# Substitutions in a nanobody against a DUF5666 domain-containing protein

Our target is a DUF5666 domain-containing protein from an Acidobacteriota bacterium.

Target sequence: MRRWFTVTLVAVVLGSAINGFAHHSTSYYSKEEKDFVKLTGKVVRWEFRSPHSQLYLEAEDKDGKLVTWRFESTPSAWLLREGVKKDSLAAGDIVTVEGFPIPGQPFAWLGMVTKADGTILRPQRSSATPDWWRP

Starting nanobody, numbered sequentially along the chain: QVQLQESGGGLVQAGGSLRLSCAVSGIDISDAQMYWYRQAPGKQRELVAIIGSGKMILYADSAKGRFTISRDNTKNTVYLQMDNLKPEDTAVYYCNADRDGVDYWGQGTQVTVSS

This is the structural model for those sequences.
């Protein structure tokens, strides 16, 4: 599951369709254990902001091809309450990220981040966080 | 049965070099992401370097510019060349393979860097 990511033929979702599902945006993330991803790679970008913070991670898929993942998280104010700050991550950092993807796409809800030195960054659980996941 | 066997550790003076090897049996490393981790007494295990099955090679900040990870798929072996060693590099070094989401670990090899 560490590199579980499959390139699939996925229709491009128009921005209006995504916006139309704002209330249900977290419902698109799979809670199935078989879909869980654990990836180790390089931070491309850390967006520490509202309404959602986002982590961009470059990692290899199962075929050795580089893919940039986007991990969505809670607003920055909520992250601060858990000790996760703007300077907790930076471009170039090597991290392991656990998340709950939209199946077949490199988009996931952020579960937690383990930094190279072993430091763990863990956002509050959300409605997208599956009950079986107990890091 | 998958086995990872590290070797090449030992005692070395600061400024010296060591080359660690990780010989793998039971899986073909050409399809695996290969990792070196280390753990010093009383500290958390930390990532040192990654060599992916493709072109990805990454180093933790503590290793950049001093350590080089490489692989030889024909020998099913991964290496960590460690140059300009410092006392802070003293640790047990572990090889780790991730193939299709399954992790395999070696037993570790001790590296000790004296003043």
């Amino acid at each position: 599951m560490r590199r579980w990511f499959t390139v699939t033929l996925v229709a491009v979702v128009l921005g209006s369709a995504i916006n139309g599902f704002a209330h249900h945006s977290t419902s698109y993330y799979s809670k199935e254990e078989k879909d869980f991803v654990k990836l180790t790679g390089k931070v491309v970008r850390w967006e520490f902001r509202s309404p959602h913070s986002q982590l961009y991670l470059e990692a290899e898929d199962k075929d050795g091809k580089l893919v940039t993942w986007r991990f969505e998280s809670t607003p920055s104010a909520w992250l601060l309450r858990e000790g996760v700050k703007k300077d907790s991550l930076a471009a170039g950092d090597i991290v392991t990220v656990e998340g709950f993807p939209i199946p077949g796409q490199p988009f996931a809800w952020l579960g937690m981040v383990t930094k190279a030195d072993g430091t763990i960054l863990r956002p509050q659980r959300s409605s997208a966080t599956p009950d079986w996941w107990r890091p | 049965q998958v086995q990872l066997q590290e070797s090449g550790g030992g005692l070395v003076q600061a400024g010296g070099s060591l080359r660690l090897s990780c010989a793998v049996s039971g899986i073909d490393i050409s399809d695996a992401q290969m990792y070196w981790y280390r753990q010093a007494p009383g500290k958390q295990r930390e990532l040192v370097a990654i060599i992916g099955s493709g072109k990805m090679i990454l180093y933790a900040d503590s290793a950049k510019g001093r350590f080089t990870i490489s692989r030889d798929n024909t020998k099913n072996t991964v290496y960590l060349q460690m140059d300009n060693l410092k006392p802070e590099d003293t640790a047990v070094y572990y090889c780790n393979a991730d193939r299709d989401g399954v992790d395999y670990w070696g037993q570790g090899t001790q590296v000790t860097v004296s003043s």

Every structure and every change in binding here is a computed prediction, and none has been checked by measurement.

## G54K

We begin in the binder's CDR2 with G54K. The glycine hydrogen-bonds through its backbone to target E60. With this substitution, the binder is predicted to bind the target less readily.

The lysine keeps that bond and adds packing against target G64, so the contacts alone don't explain the loss. Glycine can adopt backbone angles that other residues find costly, and this turn may depend on that freedom. The starting design remains the current lead.

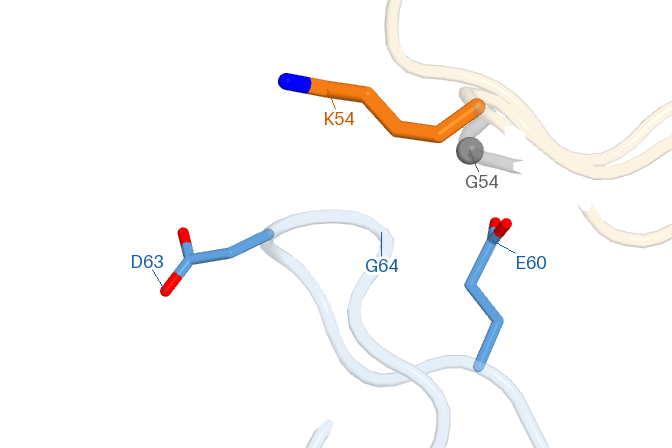
G54K near target E60, D63 and G64, with the old side chain in gray, the new one in orange and target residues in blue. Only one of the repeated predictions is pictured each time, with dashes for its possible hydrogen bonds; the description keeps to bonds found in a majority of the models.

## S53N

Next door, we try S53N. The binder's serine hydrogen-bonds to target E60 with both its backbone and its side chain. For predicted binding, the substitution is about neutral.

Asparagine retains the backbone bond, while its longer side chain leaves E60 and bonds to the backbone of target D61 and K62. This looks like an even trade, and we keep the serine.

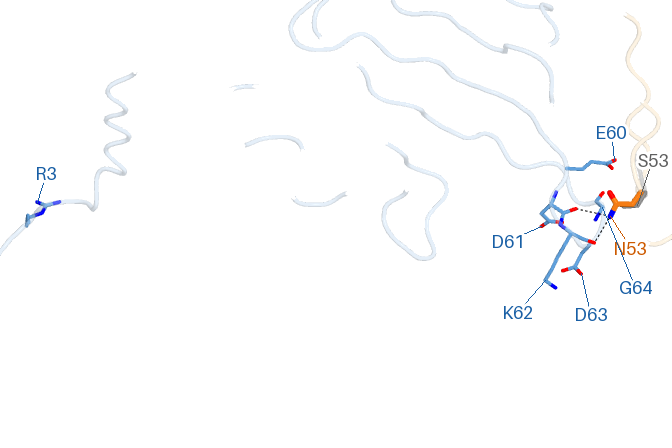
S53N beside the target stretch from E60 to G64.

## Y35W

Now we move to CDR1 for Y35W, where the binder's tyrosine packs against T40 on a target strand. From what the model says, this likely diminishes binding a great deal.

Tryptophan still meets T40, but look at the binder's framework: Q44 loses its packing on target G118, and E46 its packing on target D117. The larger ring may prop the binder away from that edge of the site. Tyrosine stays.

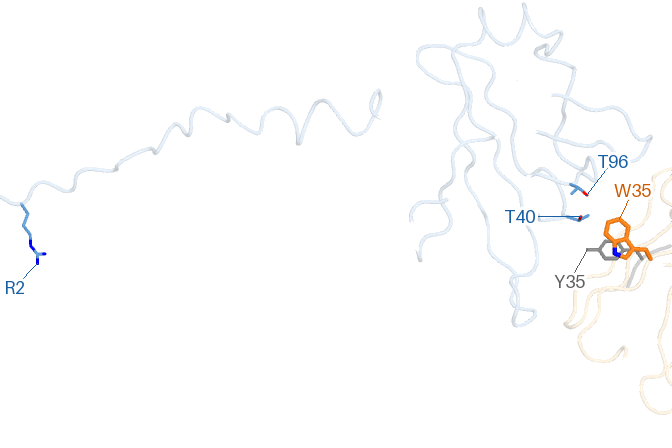
Y35W with target T40 and T96.

## G54P

This step, G54P, returns to the binder glycine whose backbone bonds to target E60. With proline there, the binder is expected to bind far less readily.

The model cannot place this variant on the target with confidence, so we have no new contacts to read. Proline restricts the backbone and lacks an amide hydrogen to donate, either of which could disrupt the loop's hold on E60. We discard it.

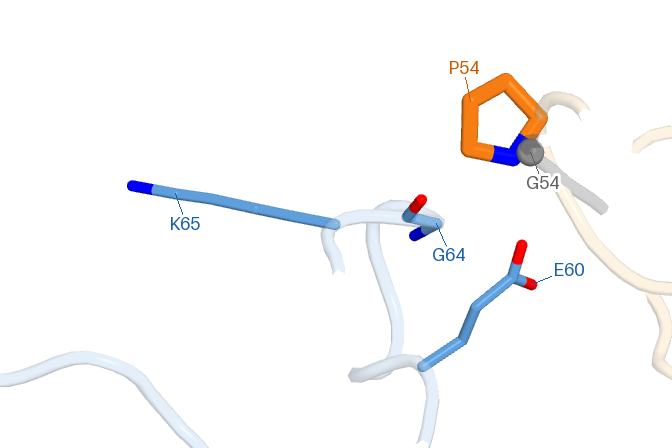
G54P laid onto the earlier design's pose, near target E60, G64 and K65.

## Q33L + V102T

Here we make Q33L + V102T together. Binder Q33, in CDR1, only grazes target E60, and V102, in CDR3, has no lasting contact with the target. For predicted binding, the pair is very harmful.

Leucine likewise just brushes E60, and threonine finds no steady partner, so the contacts offer no explanation. A greasy side chain may be unwelcome beside a carboxylate, or CDR3 may change shape, but we cannot assign the loss to either substitution. Neither is kept.

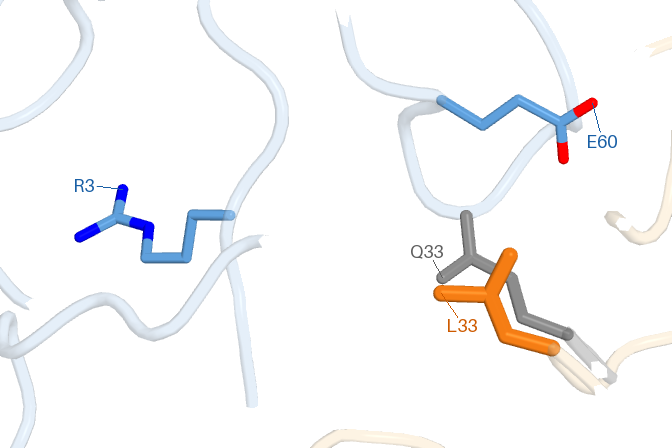
Q33L near target R3 and E60.

## Y59I

Y59I sits at the far end of the binder's CDR2, where the tyrosine makes only glancing contact with target I94. According to the model, it likely has little effect on binding.

Isoleucine touches I94 just as lightly. Binder Q44 loses its packing on target G118, with no clear overall cost. Position 59 seems peripheral, and the current lead stands.

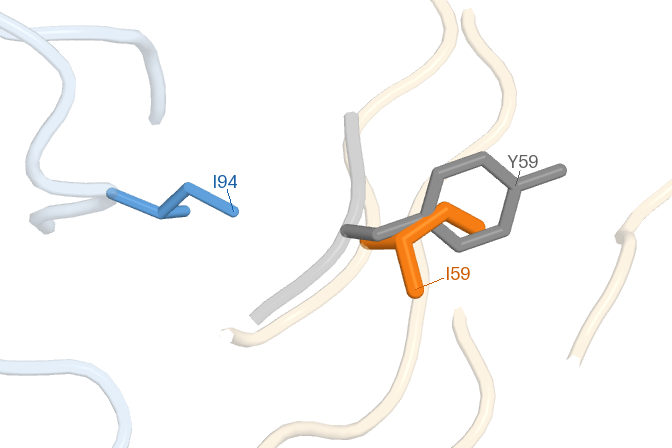
Y59I beside target I94.

## G52T

Consider another CDR2 glycine, with G52T. Binder G52 lies just within reach of target E60. Carrying threonine, the binder is predicted to bind much less readily.

No reliable bound arrangement emerges. This glycine leads directly into the residues that hold E60, and a side chain could crowd the turn or alter its shape. Notice that a residue can matter greatly while hardly touching the target. We keep glycine.

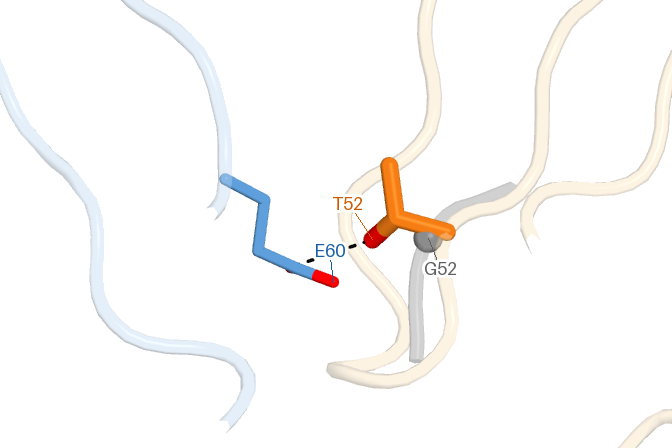
G52T next to target E60.

## G52N + G101Y

We now pair G52N in CDR2 with G101Y in CDR3. Binder G52 skims target E60, while G101 has no consistent target partner. For binding, the combination is computed to be severely harmful.

Again, the model finds no placement it trusts. Given the threonine result, position 52 is a reasonable suspect, but this step cannot separate its effect from that of the tyrosine. Both are dropped.

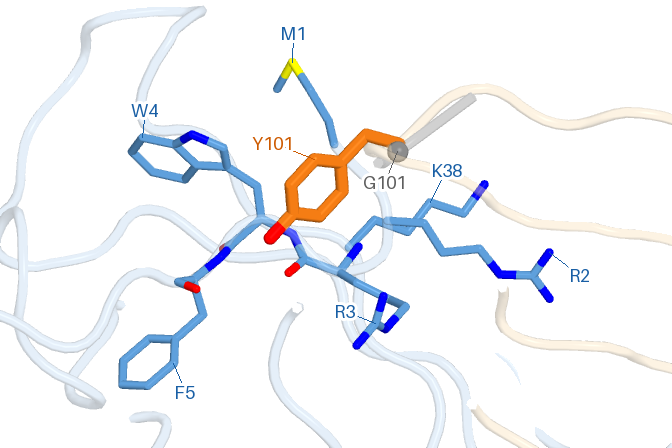
G101Y laid onto the earlier design's pose, with target M1 to F5 and K38.

## G52H

G52H changes that binder glycine alone, at its light contact with target E60. The model suggests that it diminishes binding sharply.

The complex is too uncertain to interpret. Histidine could in principle hydrogen-bond to a glutamate, yet it fares poorly, as do the threonine and asparagine variants. The simplest inference is that this position needs the small size or flexibility of glycine. The current lead is unchanged.

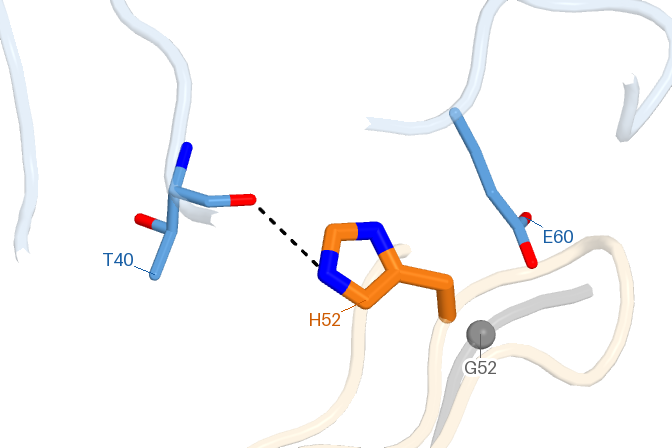
G52H with target T40 and E60.

## G54L

With G54L, we put a branched hydrophobic residue in place of the binder glycine that bonds to target E60. The binder is now expected to bind far less readily.

We get no dependable picture of the complex. Leucine has the amide hydrogen that proline lacks, so a missing donor cannot be the whole story at this position. Strain in the turn would fit lysine, proline and leucine alike. Leucine is set aside.

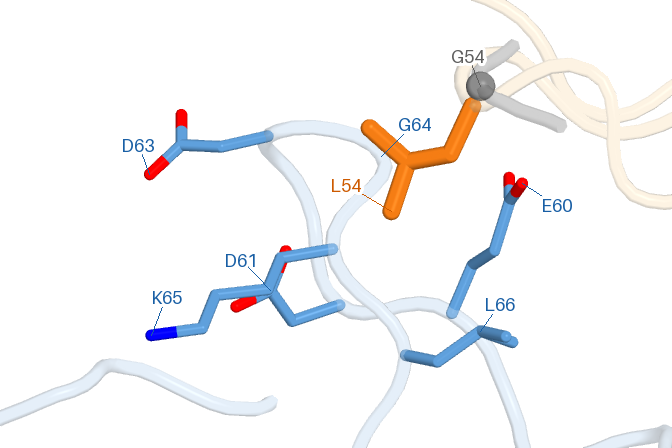
G54L laid onto the earlier design's pose, among target E60, D61 and D63 to L66.

## G54F

G54F brings an aromatic ring to the same backbone contact with target E60. For predicted binding, it is strongly harmful.

This variant also fails to settle convincingly on the target. Every replacement tried at binder position 54 does worse than glycine, which points to a backbone requirement. Lysine may suffer least because it is flexible and its charge suits the acidic target loop nearby. Glycine stays.

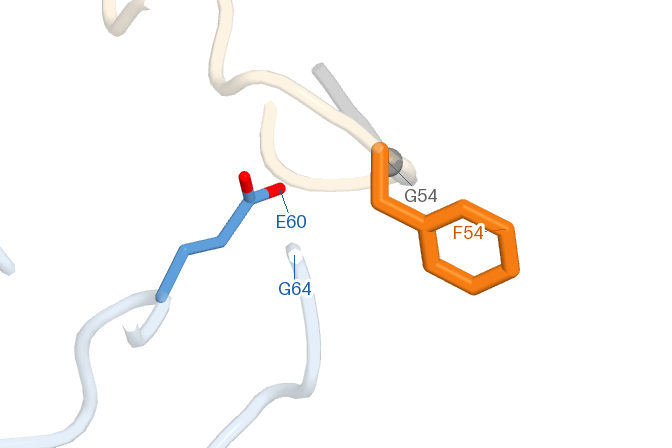
G54F near target E60 and G64.

## M56F + D98N

Next comes M56F + D98N. Binder M56, in CDR2, packs against target A59, E60 and L66, and its backbone bonds to E60. D98, in CDR3, makes no stable target contact. From what the model says, the pair likely weakens binding greatly.

Phenylalanine preserves the packing, but the backbone bonds to E60 from both position 56 and binder K55 disappear. N98 merely grazes target K38. A rigid ring may displace the loop where flexible methionine fits, although removing the charge at 98 could also contribute. We carry neither forward.

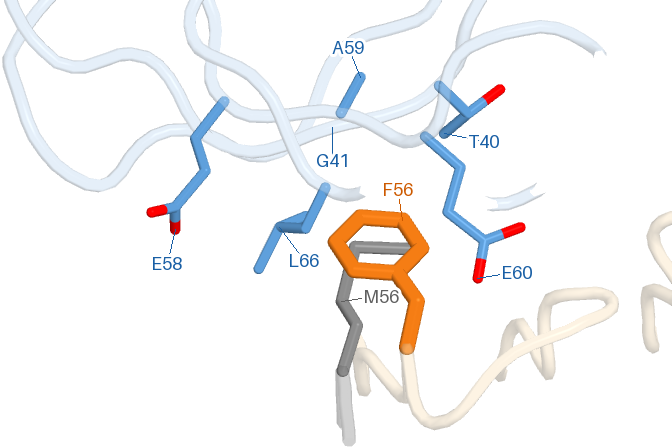
M56F with target T40, G41, E58 to E60 and L66.

## I50F

At the start of the binder's CDR2 we try I50F, where the isoleucine rests against target T40. With this substitution, the binder is predicted to bind more readily.

Phenylalanine also packs on T40, and the interesting changes are around it. Binder Y35 gains a hydrogen bond to T40, Q44 gains one to the backbone of target D117, and M56 now packs on target E58. In exchange, binder L47 loses contact with target I94, and L58 with target K42. The ring probably reseats the binder in a way that favors those polar bonds. The I50F design becomes the current lead.

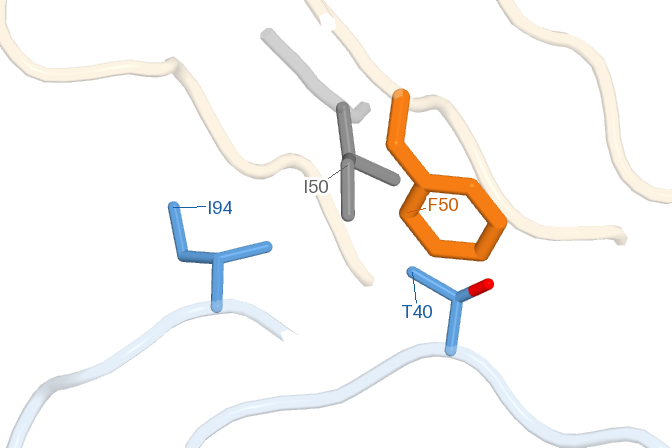
I50F with target T40 and I94.

## G101R

On that background we make G101R, at a CDR3 glycine with no steady hold on the target. For predicted binding, it is beneficial.

The arginine hydrogen-bonds to the backbone of target E33 and F36 and packs against F36. Its length and its hydrogen-bond donors appear well suited to reaching backbone carbonyls where a short helix gives way to a loop. So this glycine, unlike those in CDR2, can profitably be replaced. The current lead now carries I50F + G101R.

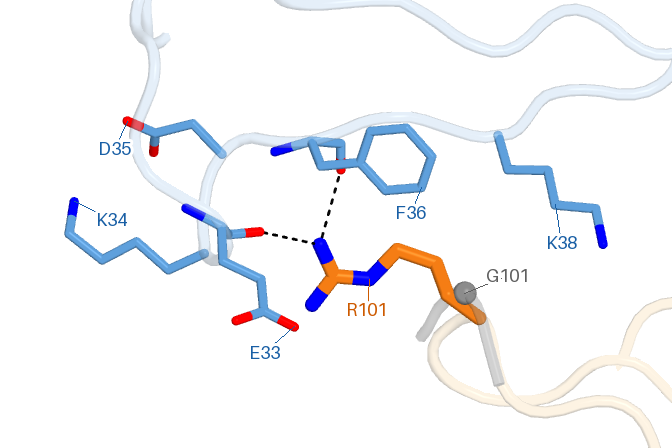
G101R beside target E33 to F36 and K38.

## D98E

Staying in CDR3, we try D98E. In the current lead, the binder's aspartate lightly touches target K38. The model indicates that this likely leaves binding about the same.

You might expect a longer acid to reach the lysine, but glutamate forms no persistent target contact. Keeping the charge while giving up a marginal contact seems to matter little. We retain aspartate.

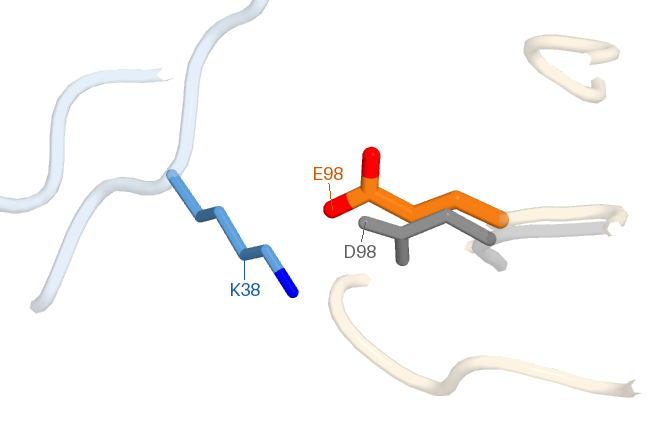
D98E near target K38.

## Q33R + S53N

This step combines Q33R in CDR1 with S53N in CDR2. In the current lead, binder Q33 brushes target K38 and T40, and S53 bonds to target E60 through its backbone only. With both substitutions, the binder is expected to bind more readily.

Arginine hydrogen-bonds to the backbone of E60. Asparagine keeps its own backbone bond to E60 and adds side-chain bonds to the backbone of target D61 and K62. It is tempting to credit arginine, since S53N alone was neutral. But that was on a different background, where serine had a side-chain bond to give up, so the credit stays with the pair. Both are carried forward.

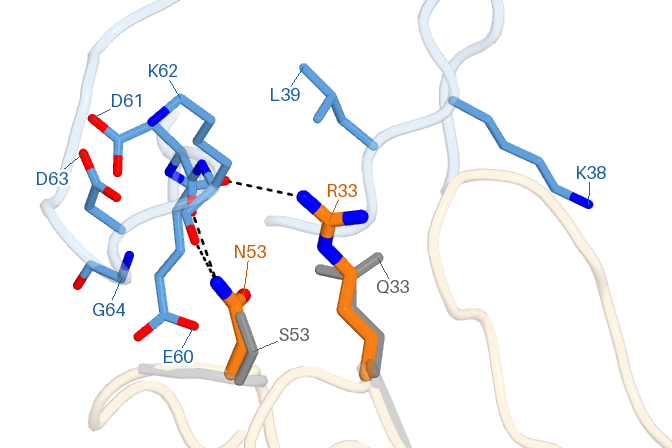
Q33R + S53N with target K38, L39 and E60 to G64.

## What this target wants from a binder

The best design carries Q33R + I50F + S53N + G101R. It is predicted to bind far better than the starting nanobody, and its modelled interface is confident.

Final sequence: QVQLQESGGGLVQAGGSLRLSCAVSGIDISDARMYWYRQAPGKQRELVAFIGNGKMILYADSAKGRFTISRDNTKNTVYLQMDNLKPEDTAVYYCNADRDRVDYWGQGTQVTVSS

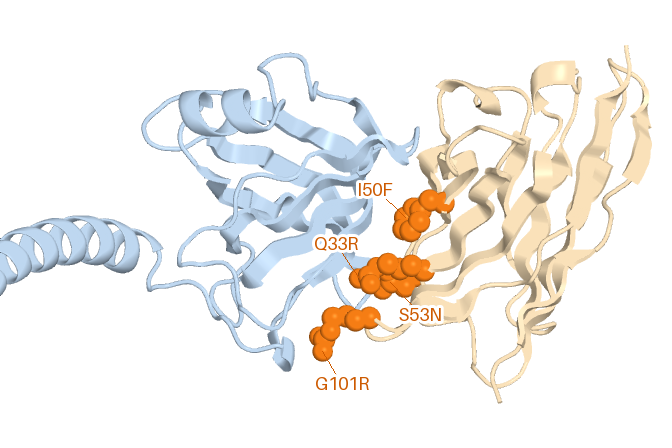
The whole final complex, with the target in pale blue, the binder in pale orange and the side chains that differ from the start as orange spheres.

The predictions favor, above all, a CDR2 turn that holds target E60 through the backbone of binder residues 53 to 56. That goes with glycine at 52 and 54, and with a flexible methionine at 56 lying against target E58, A59 and E60. Around target T40, they favor phenylalanine at binder position 50 and a hydrogen-bonding tyrosine at 35, with binder L58 packing on target G41 and I94. The framework contributes too, as binder Q44, E46 and L47 meet the target loop from A116 to G118.

They also favor polar side chains that reach the target's backbone. Binder R33 and N53, supported as a pair, engage target E60 to K62. In the final model, binder R101 bonds to the backbone of target K34 and packs on K34 and F36, while binder D103 forms a salt bridge with target K38.

The predictions argue against replacing glycine at binder position 52 or 54, and against enlarging Y35 to tryptophan. Q33L + V102T and M56F + D98N are also best avoided, though the fault within each pair is unresolved. Y59I and D98E offer no predicted gain. Overall, the model favors keeping the turn at E60 intact, fitting the aromatic residues closely around T40, and adding hydrogen bonds to the target backbone on either side.